The target is a putative phage head-tail adaptor.

Target sequence: MAECRLNERIIIEELAIIQNSNGFEEEKWHEYYRCWSSFKKVKGSKFIAAKADNAENIVTFTIRYCNKVKILLDIEAINKFRINFKGHYYKLEYVDDYDQGHEWVDLKAKIIS

Starting nanobody (VHH), numbered sequentially along the chain: EVQLLESGGGLVQPGGSLRLSCAASGFTFDMYFMSWVRQAPGKGPEWVSGIHWDGSTTWYARSVEGRFTISRDNSKNTLYLQMNSLRAEDTAVYYCAKGSLGLISTSVGYLDHRGQGTLVTVSS

Folding the sequences together gives this model.
């Protein structure tokens, strides 16, 4: 993973609950961190088998570790974040600090829409 | 045990200033969105201001924007509210409030703990 090409731009967005002028609560997504990533999909033949078990729908965004992404390592916090990639949104499933070295982070996600 | 202890309230004349402090303990302070909420006599609670867990971004209710400044010192686990140009309508009990992990909110319904409050009275 140290040789990953970081050639895909992503926006990590965080959930905000904002009360509008009428007193109603609106969910809005606020840009949290914009960064370069490496994107990886499940391969085709494994995709067919894993789709029956629903595991093949996970994609991986690999990014460099920094303080901004530290919060994503907390499983309680990740459901308050999503990834915007080329206008498509991805729900974070889990986040892995590759080799625990604080150098690379894998964001495992499923497409929402 | 989450504990939030507000201080710095008092009686002040219109146009005056006060600085509120909130000492936080029992949780990892630098991981949470923090807010000030106020409740005037006979009214429901009103969210006043909030600050991102790293201090980089601040939010204000329209009624206080330009007059109040929220800040935090994560090394001291302390939240602050500098209140300038105070008006009679700012009279309220002010509460320090803790958000949920990973959530920004300007709604009191999404704040999971608050302190006992400190009274601010703005009167001639």
């Amino acid at each position: 993973m140290a040789e990953c090409r970081l050639n895909e731009r992503i926006i990590i967005e965080e959930l905000a609950i904002i009360q509008n002028s009428n007193g109603f609560e609106e969910e809005k997504w606020h840009e949290y961190y914009r960064c370069w990533s490496s994107f990886k999909k499940v391969k085709g033949s494994k995709f067919i088998a894993a789709k029956a078990d629903n595991a093949e729908n996970i994609v991986t965004f690999t990014i460099r570790y920094c303080n901004k992404v530290k919060i994503l390592l907390d499983i309680e916090a990740i459901n308050k974040f999503r990834i915007n990639f080329k206008g498509h949104y991805y729900k974070l499933e889990y986040v892995d600090d590759y080799d625990q070295g604080h150098e690379w982070v894998d964001l495992k996600a499923k497409i929402i829409s | 045990e989450v504990q939030l202890l507000e201080s710095g309230g008092g009686l002040v004349q219109p146009g005056g200033s006060l600085r509120l402090s909130c000492a936080a303990s029992g949780f990892t302070f630098d991981m949470y969105f923090m807010s000030w909420v106020r409740q005037a006599p006979g009214k429901g609670p009103e969210w006043v201001s909030g600050i991102h867990w790293d201090g980089s971004t601040t939010w204000y209710a329209r009624s206080v924007e330009g007059r109040f400044t929220i800040s935090r010192d994560n090394s001291k686990n302390t939240l602050y509210l500098q209140m300038n140009s105070l008006r009679a309508e700012d009279t309220a009990v002010y509460y320090c409030a803790k958000g949920s992990l990973g959530l920004i909110s300007t709604s009191v319904g999404y704040l999971d703990h608050r302190g006992q409050g400190t009274l601010v009275t703005v009167s001639s």

Every structure here, and every gain, loss or tie, is a computed prediction and not a measurement.

Round 1 made the change D54H in CDR2, and the variant ranked higher than the start. The binder's Asp54 had only grazed target Lys68, whereas histidine lay against both Lys68 and Tyr32. A ring probably offered a better surface for the tyrosine and the lysine's aliphatic stem than a short carboxylate did. Elsewhere, binder Tyr110 gained a hydrogen bond to target Glu25, and binder Trp53 lost its packing with target Tyr32. This variant became the working design.

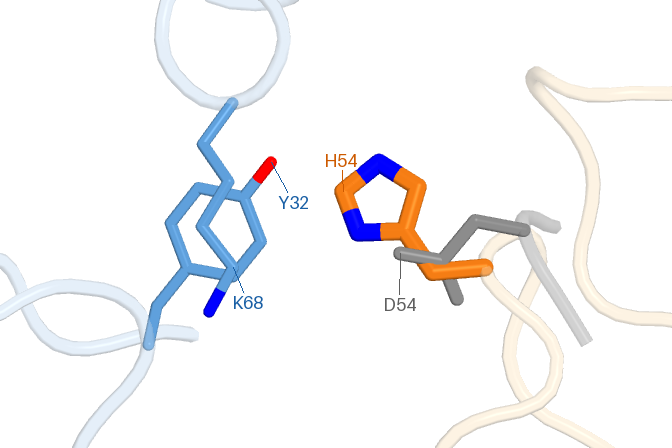
D54H beside target Tyr32 and Lys68, with the old side chain in gray, the new one in orange and target residues in blue. These views use one predicted model apiece and draw its polar contacts as dashes; only those that persist from model to model count as bonds in the text.

In round 2, W53M ranked far lower than the working design. The tryptophan, also in CDR2, had rested against target Ile71, and with methionine the nanobody could not be placed reliably on the target. A slim, nonpolar chain may have been unable to stand in for the broad indole. Trp53 stayed.

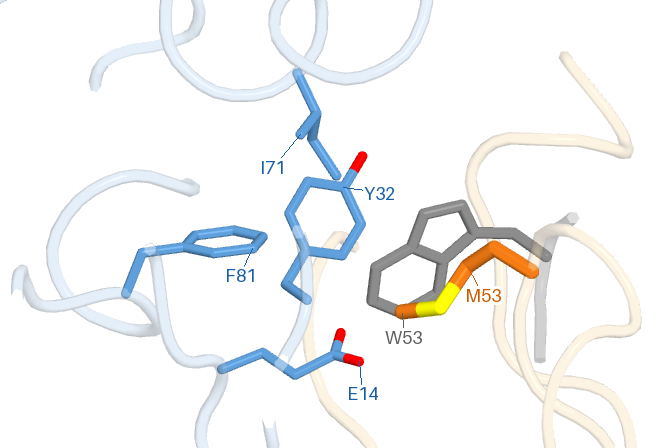
W53M with target Glu14, Tyr32, Ile71 and Phe81.

Round 3 tried I104L+S105R in CDR3 and ranked much lower. Binder Ile104 had packed against Glu14 and Ala16 on a target strand while bonding, backbone to backbone, with Ile17. Binder Ser105 had also hydrogen-bonded to the Ile17 backbone. The variant gave no dependable binding mode and was dropped. Beta-branched isoleucine favors an extended backbone more than leucine does, which may have mattered, but the arginine could also have been responsible.

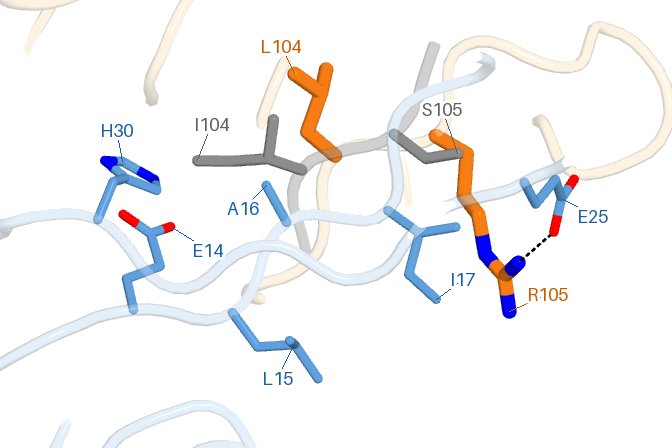
I104L+S105R with target Glu14 through Ile17, Glu25 and His30.

S100Q+L101P, the CDR3 pair in round 4, ranked higher. Gln100 only brushed target Lys80, as the serine had. Leu101 had lain against Asp74 and Ala77 in a target loop, and proline shifted that contact to Glu76 and Ala77 while keeping the backbone hydrogen bond to Lys80. Proline may have stiffened CDR3 in a useful shape, although neither change was tested alone. Both went into the working design.

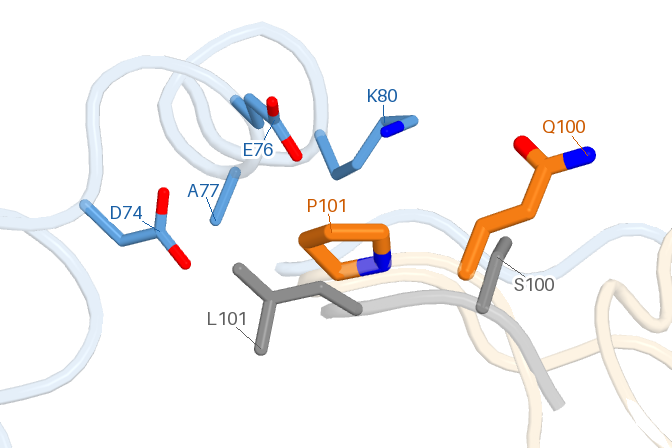
S100Q+L101P near target Asp74, Glu76, Ala77 and Lys80.

With L103K+I104L, round 5 ranked far lower. Binder Leu103 had nestled among target Leu15, Ile17 and Lys80, while its neighbor Ile104 paired with the backbone of Leu15 and Ile17. No convincing complex emerged, and the pair was rejected. Lysine would have brought a positive charge into a largely greasy patch beside another lysine. That was a plausible cost, but I104L was shared with round 3 and remained a suspect too.

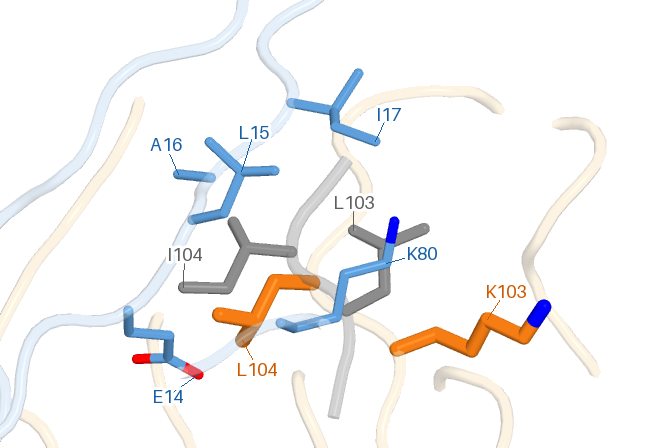
L103K+I104L with target Glu14 through Ile17 and Lys80.

Round 6 combined M31G+Y110P, and the result ranked much lower. In CDR1, Met31 had leaned on Lys70 and Ile71 of a target helix, and in CDR3, Tyr110 had covered target Ile17 and Glu25. The variant's position on the target was too uncertain to read contacts from. Both changes removed substantial packing surface and altered backbone flexibility, so either could have done the damage. Neither was kept.

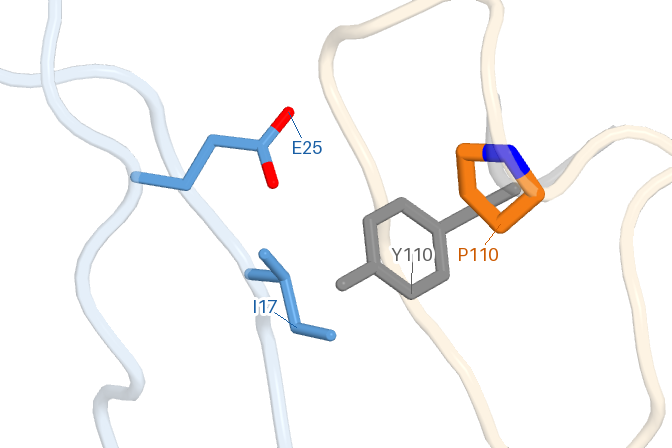
Y110P overlaid on the earlier design's pose, with target Ile17 and Glu25.

Round 7 brought W53R+S105W, which ranked higher. Binder Trp53 had by then been resting on target Phe81. Arginine instead packed against target Tyr32 and Ile71 and hydrogen-bonded to Tyr32, a sensible fit for a long stem with a polar tip. In CDR3, Trp105 gave up the serine's bond to the target Ile17 backbone and made only glancing contact with that residue. Binder Asp30 also lost its salt bridge with target Lys70. The contacts pointed toward the arginine, but the round could not separate the two changes, and both were carried forward.

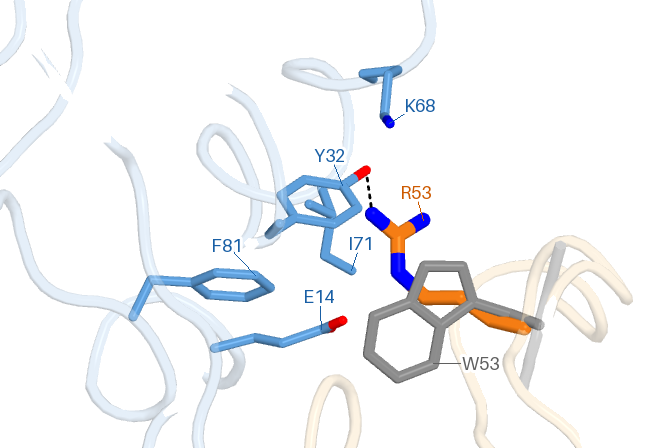
W53R among target Glu14, Tyr32, Lys68, Ile71 and Phe81.

On its own, Q100W ranked far lower in round 8. In the working design, Gln100 of CDR3 had come to pack against target Lys80, and with tryptophan there was no trustworthy placement. Since serine and glutamine had both been accommodated, the rigid indole was probably too bulky for this part of the loop. Gln100 was retained.

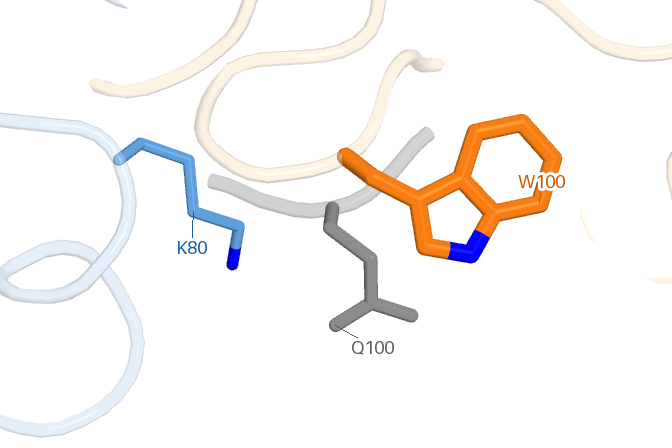
Q100W superimposed on the earlier design's pose, next to target Lys80.

Round 9, H52M+I104M, ranked much lower. His52 in CDR2 had hydrogen-bonded to target Glu14, and binder Ile104 had packed against Glu14 and Ala16 while pairing with that strand. The variant did not settle into a credible complex and was set aside. Methionine could supply neither histidine's hydrogen-bond donor nor isoleucine's branched shape, so the pair may have undermined the Glu14 site from both loops.

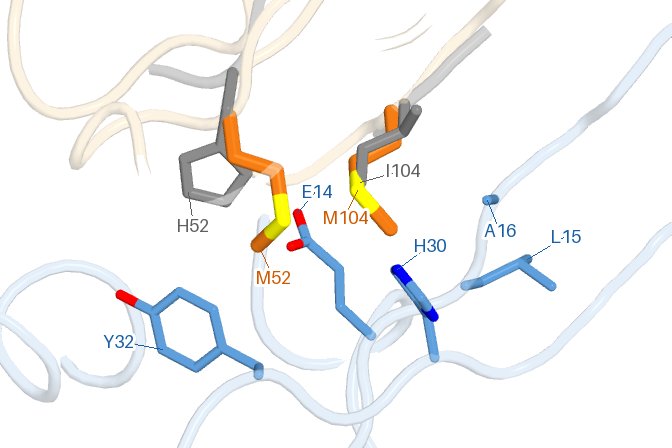
H52M+I104M with target Glu14, Leu15, Ala16, His30 and Tyr32.

In round 10, D30N+W105F ranked about level with the working design. Asp30 in CDR1 had only skimmed target Lys70, and asparagine found no consistent partner. Phe105 touched target Ile17 as lightly as tryptophan had. Binder Ile104 lost its backbone bond to target Leu15, and binder Ser107 its packing with target Glu25, without an evident net penalty. These looked like conservative swaps at the rim of the interface, and the working design stayed as it was.

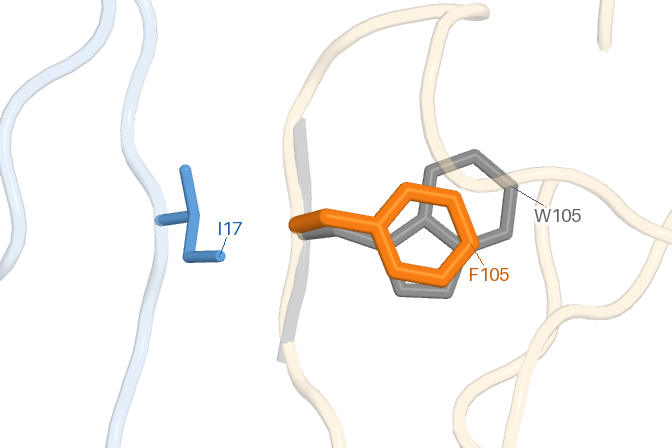
W105F beside target Ile17.

The round 11 variant, P101L+Y110G, ranked far lower. Leu101 returned to target Asp74 and Ala77, but without the backbone bond to Lys80. Gly110 kept nothing of the tyrosine's packing against target Ile17 and Glu25 or its hydrogen bond to Glu25. Binder Trp105 picked up those same interactions, while binder Met31 and Ser107 lost their packing with target Asp74 and Glu25, respectively. Leucine had been tolerated at 101 earlier, so the missing tyrosine was the likelier main cost, though this was not isolated. The pair was discarded.

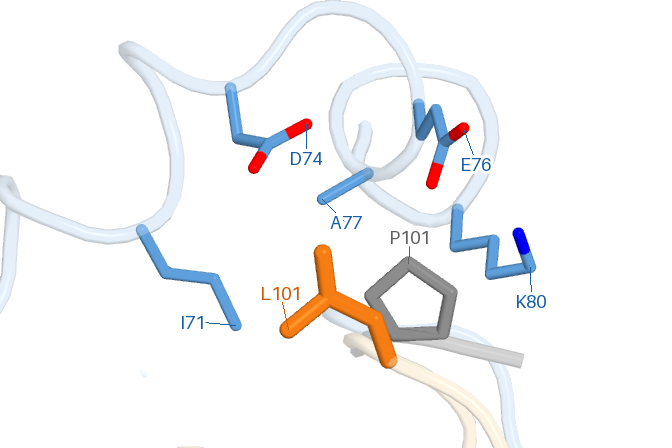
P101L with target Ile71, Asp74, Glu76, Ala77 and Lys80.

Round 12 tested T106F, which ranked much lower. Thr106 in CDR3 had continued the strand pairing through a backbone bond to target Ile17 and had also hydrogen-bonded to the backbone of target Gln19. Phenylalanine left the complex poorly defined. It has no hydroxyl, and its ring may have crowded a spot where the two backbones ran close together. Threonine remained.

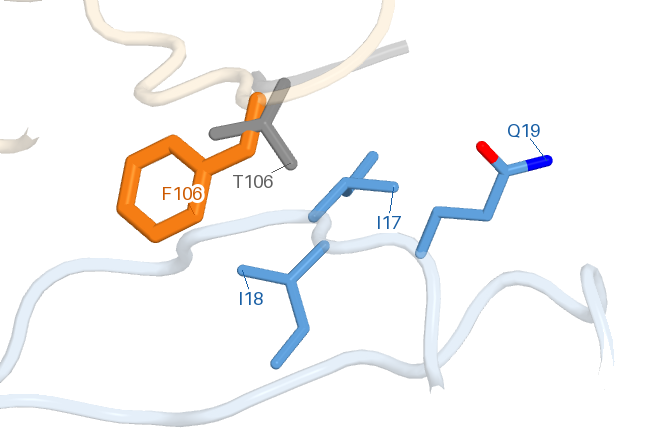
T106F alongside target Ile17, Ile18 and Gln19.

P101L+I104P ranked far lower in round 13. Binder Pro101 had held the target loop at Glu76, Ala77 and Lys80, and binder Ile104 had bonded to the main chain of target Leu15 and Ile17. No reliable arrangement was found, and neither change was adopted. Proline lacks the amide hydrogen used in strand pairing, so it was probably a poor match at 104, whatever the leucine contributed.

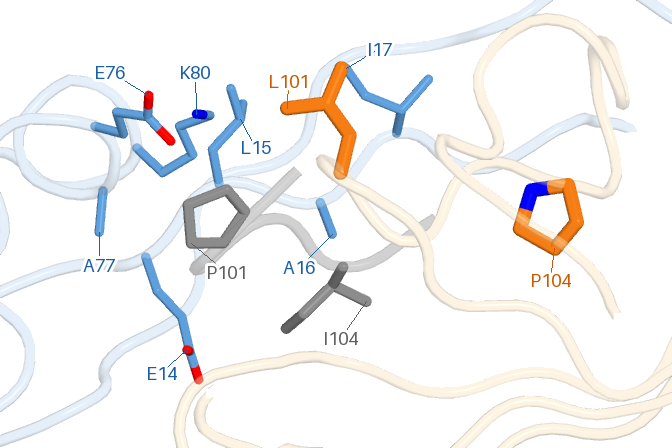
P101L+I104P laid over the earlier design's pose, with target Glu14 through Ile17, Glu76, Ala77 and Lys80.

Round 14 paired G102R+Y110D in CDR3 and ranked much lower. Gly102 had sat in light contact with target Leu15, Ala77, Lys80 and Phe81, and Tyr110 had engaged target Ile17 and Glu25. With no clear bound geometry to inspect, the reasons could only be inferred. Arginine may have lacked room where glycine fitted, and aspartate would have replaced an aromatic contact with a negative charge facing Glu25. The working design was unchanged.

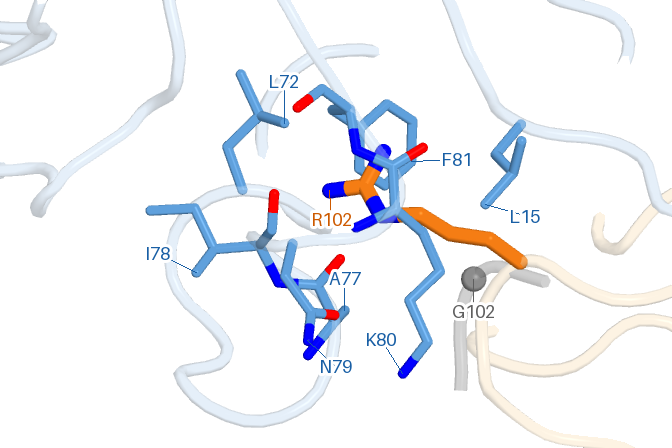
G102R placed on the earlier design's pose, with target residues including Leu15, Ala77, Lys80 and Phe81.

In round 15, R53M+T106I ranked far lower. Binder Met53 still reached target Ile71 but lost both the packing and the hydrogen bond with Tyr32. Binder Ile106 kept the backbone bond to target Ile17 and added packing against Ile18, yet no longer bonded to Gln19. The salt bridge from binder Asp30 to target Lys70 returned without rescuing the variant, which was dropped. Together with rounds 2 and 12, this suggested that both positions preferred side chains able to hydrogen-bond.

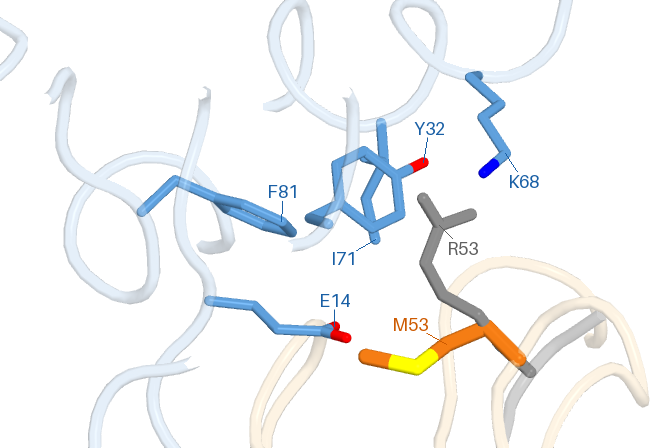
R53M with target Glu14, Tyr32, Lys68, Ile71 and Phe81.

W105I, in round 16, ranked lower. Isoleucine packed against target Ile17 more fully than tryptophan had. However, binder Ile104 lost its backbone bond to target Leu15, and binder Tyr110 lost both its hydrogen bond and its packing with target Glu25. The closer local contact seemed to come at the expense of the rest of CDR3, so Trp105 stayed.

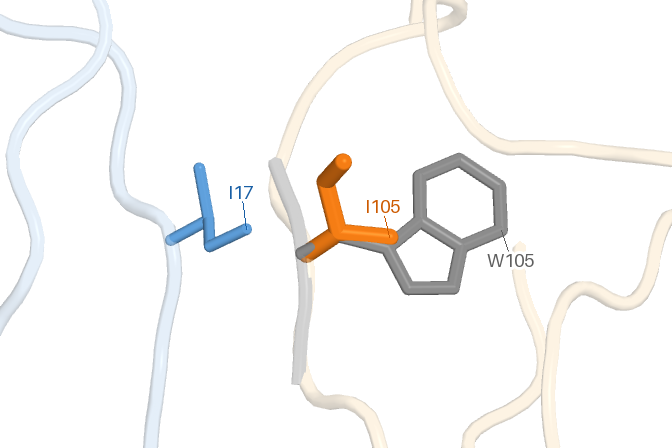
W105I next to target Ile17.

The best design overall was the one from round 7, carrying W53R+D54H+S100Q+L101P+S105W. It ranked far higher than the start, and its interface was predicted with confidence.

Final sequence: EVQLLESGGGLVQPGGSLRLSCAASGFTFDMYFMSWVRQAPGKGPEWVSGIHRHGSTTWYARSVEGRFTISRDNSKNTLYLQMNSLRAEDTAVYYCAKGQPGLIWTSVGYLDHRGQGTLVTVSS

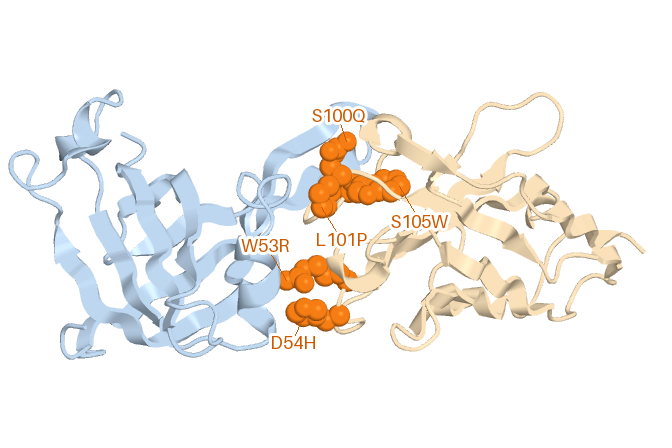
The whole final complex, with the target in pale blue, the binder in pale orange and side chains that differ from the start as orange spheres.

Against this target, the predictions favored a CDR3 that ran along the strand from Glu14 to Gln19 and paired with its backbone. That binder segment did best with hydrophobic Leu103, beta-branched Ile104 and small, hydroxyl-bearing Thr106, supported by Ser107 and aromatic Tyr110 hydrogen-bonding to target Glu25. Facing the target loop around Ala77 and Lys80, they favored a modest polar side chain at binder position 100, proline at 101 and glycine at 102. At 105, an aromatic residue in light contact fared better than a closely packed isoleucine.

In the other binder loops, the favored arrangement had His52 bonding to target Glu14, Arg53 and His54 gathered around target Tyr32, and nonpolar Met31 against target Ile71 and Asp74. The clearest things to avoid, each tested alone, were methionine at 53, tryptophan at 100, isoleucine at 105 and phenylalanine at 106. Every variant that replaced binder Ile104 or Tyr110 also ranked far lower, as did those altering Met31, His52, Gly102 or Leu103. Those changes always came in pairs, so the predictions favored leaving these residues alone without establishing how much each contributed.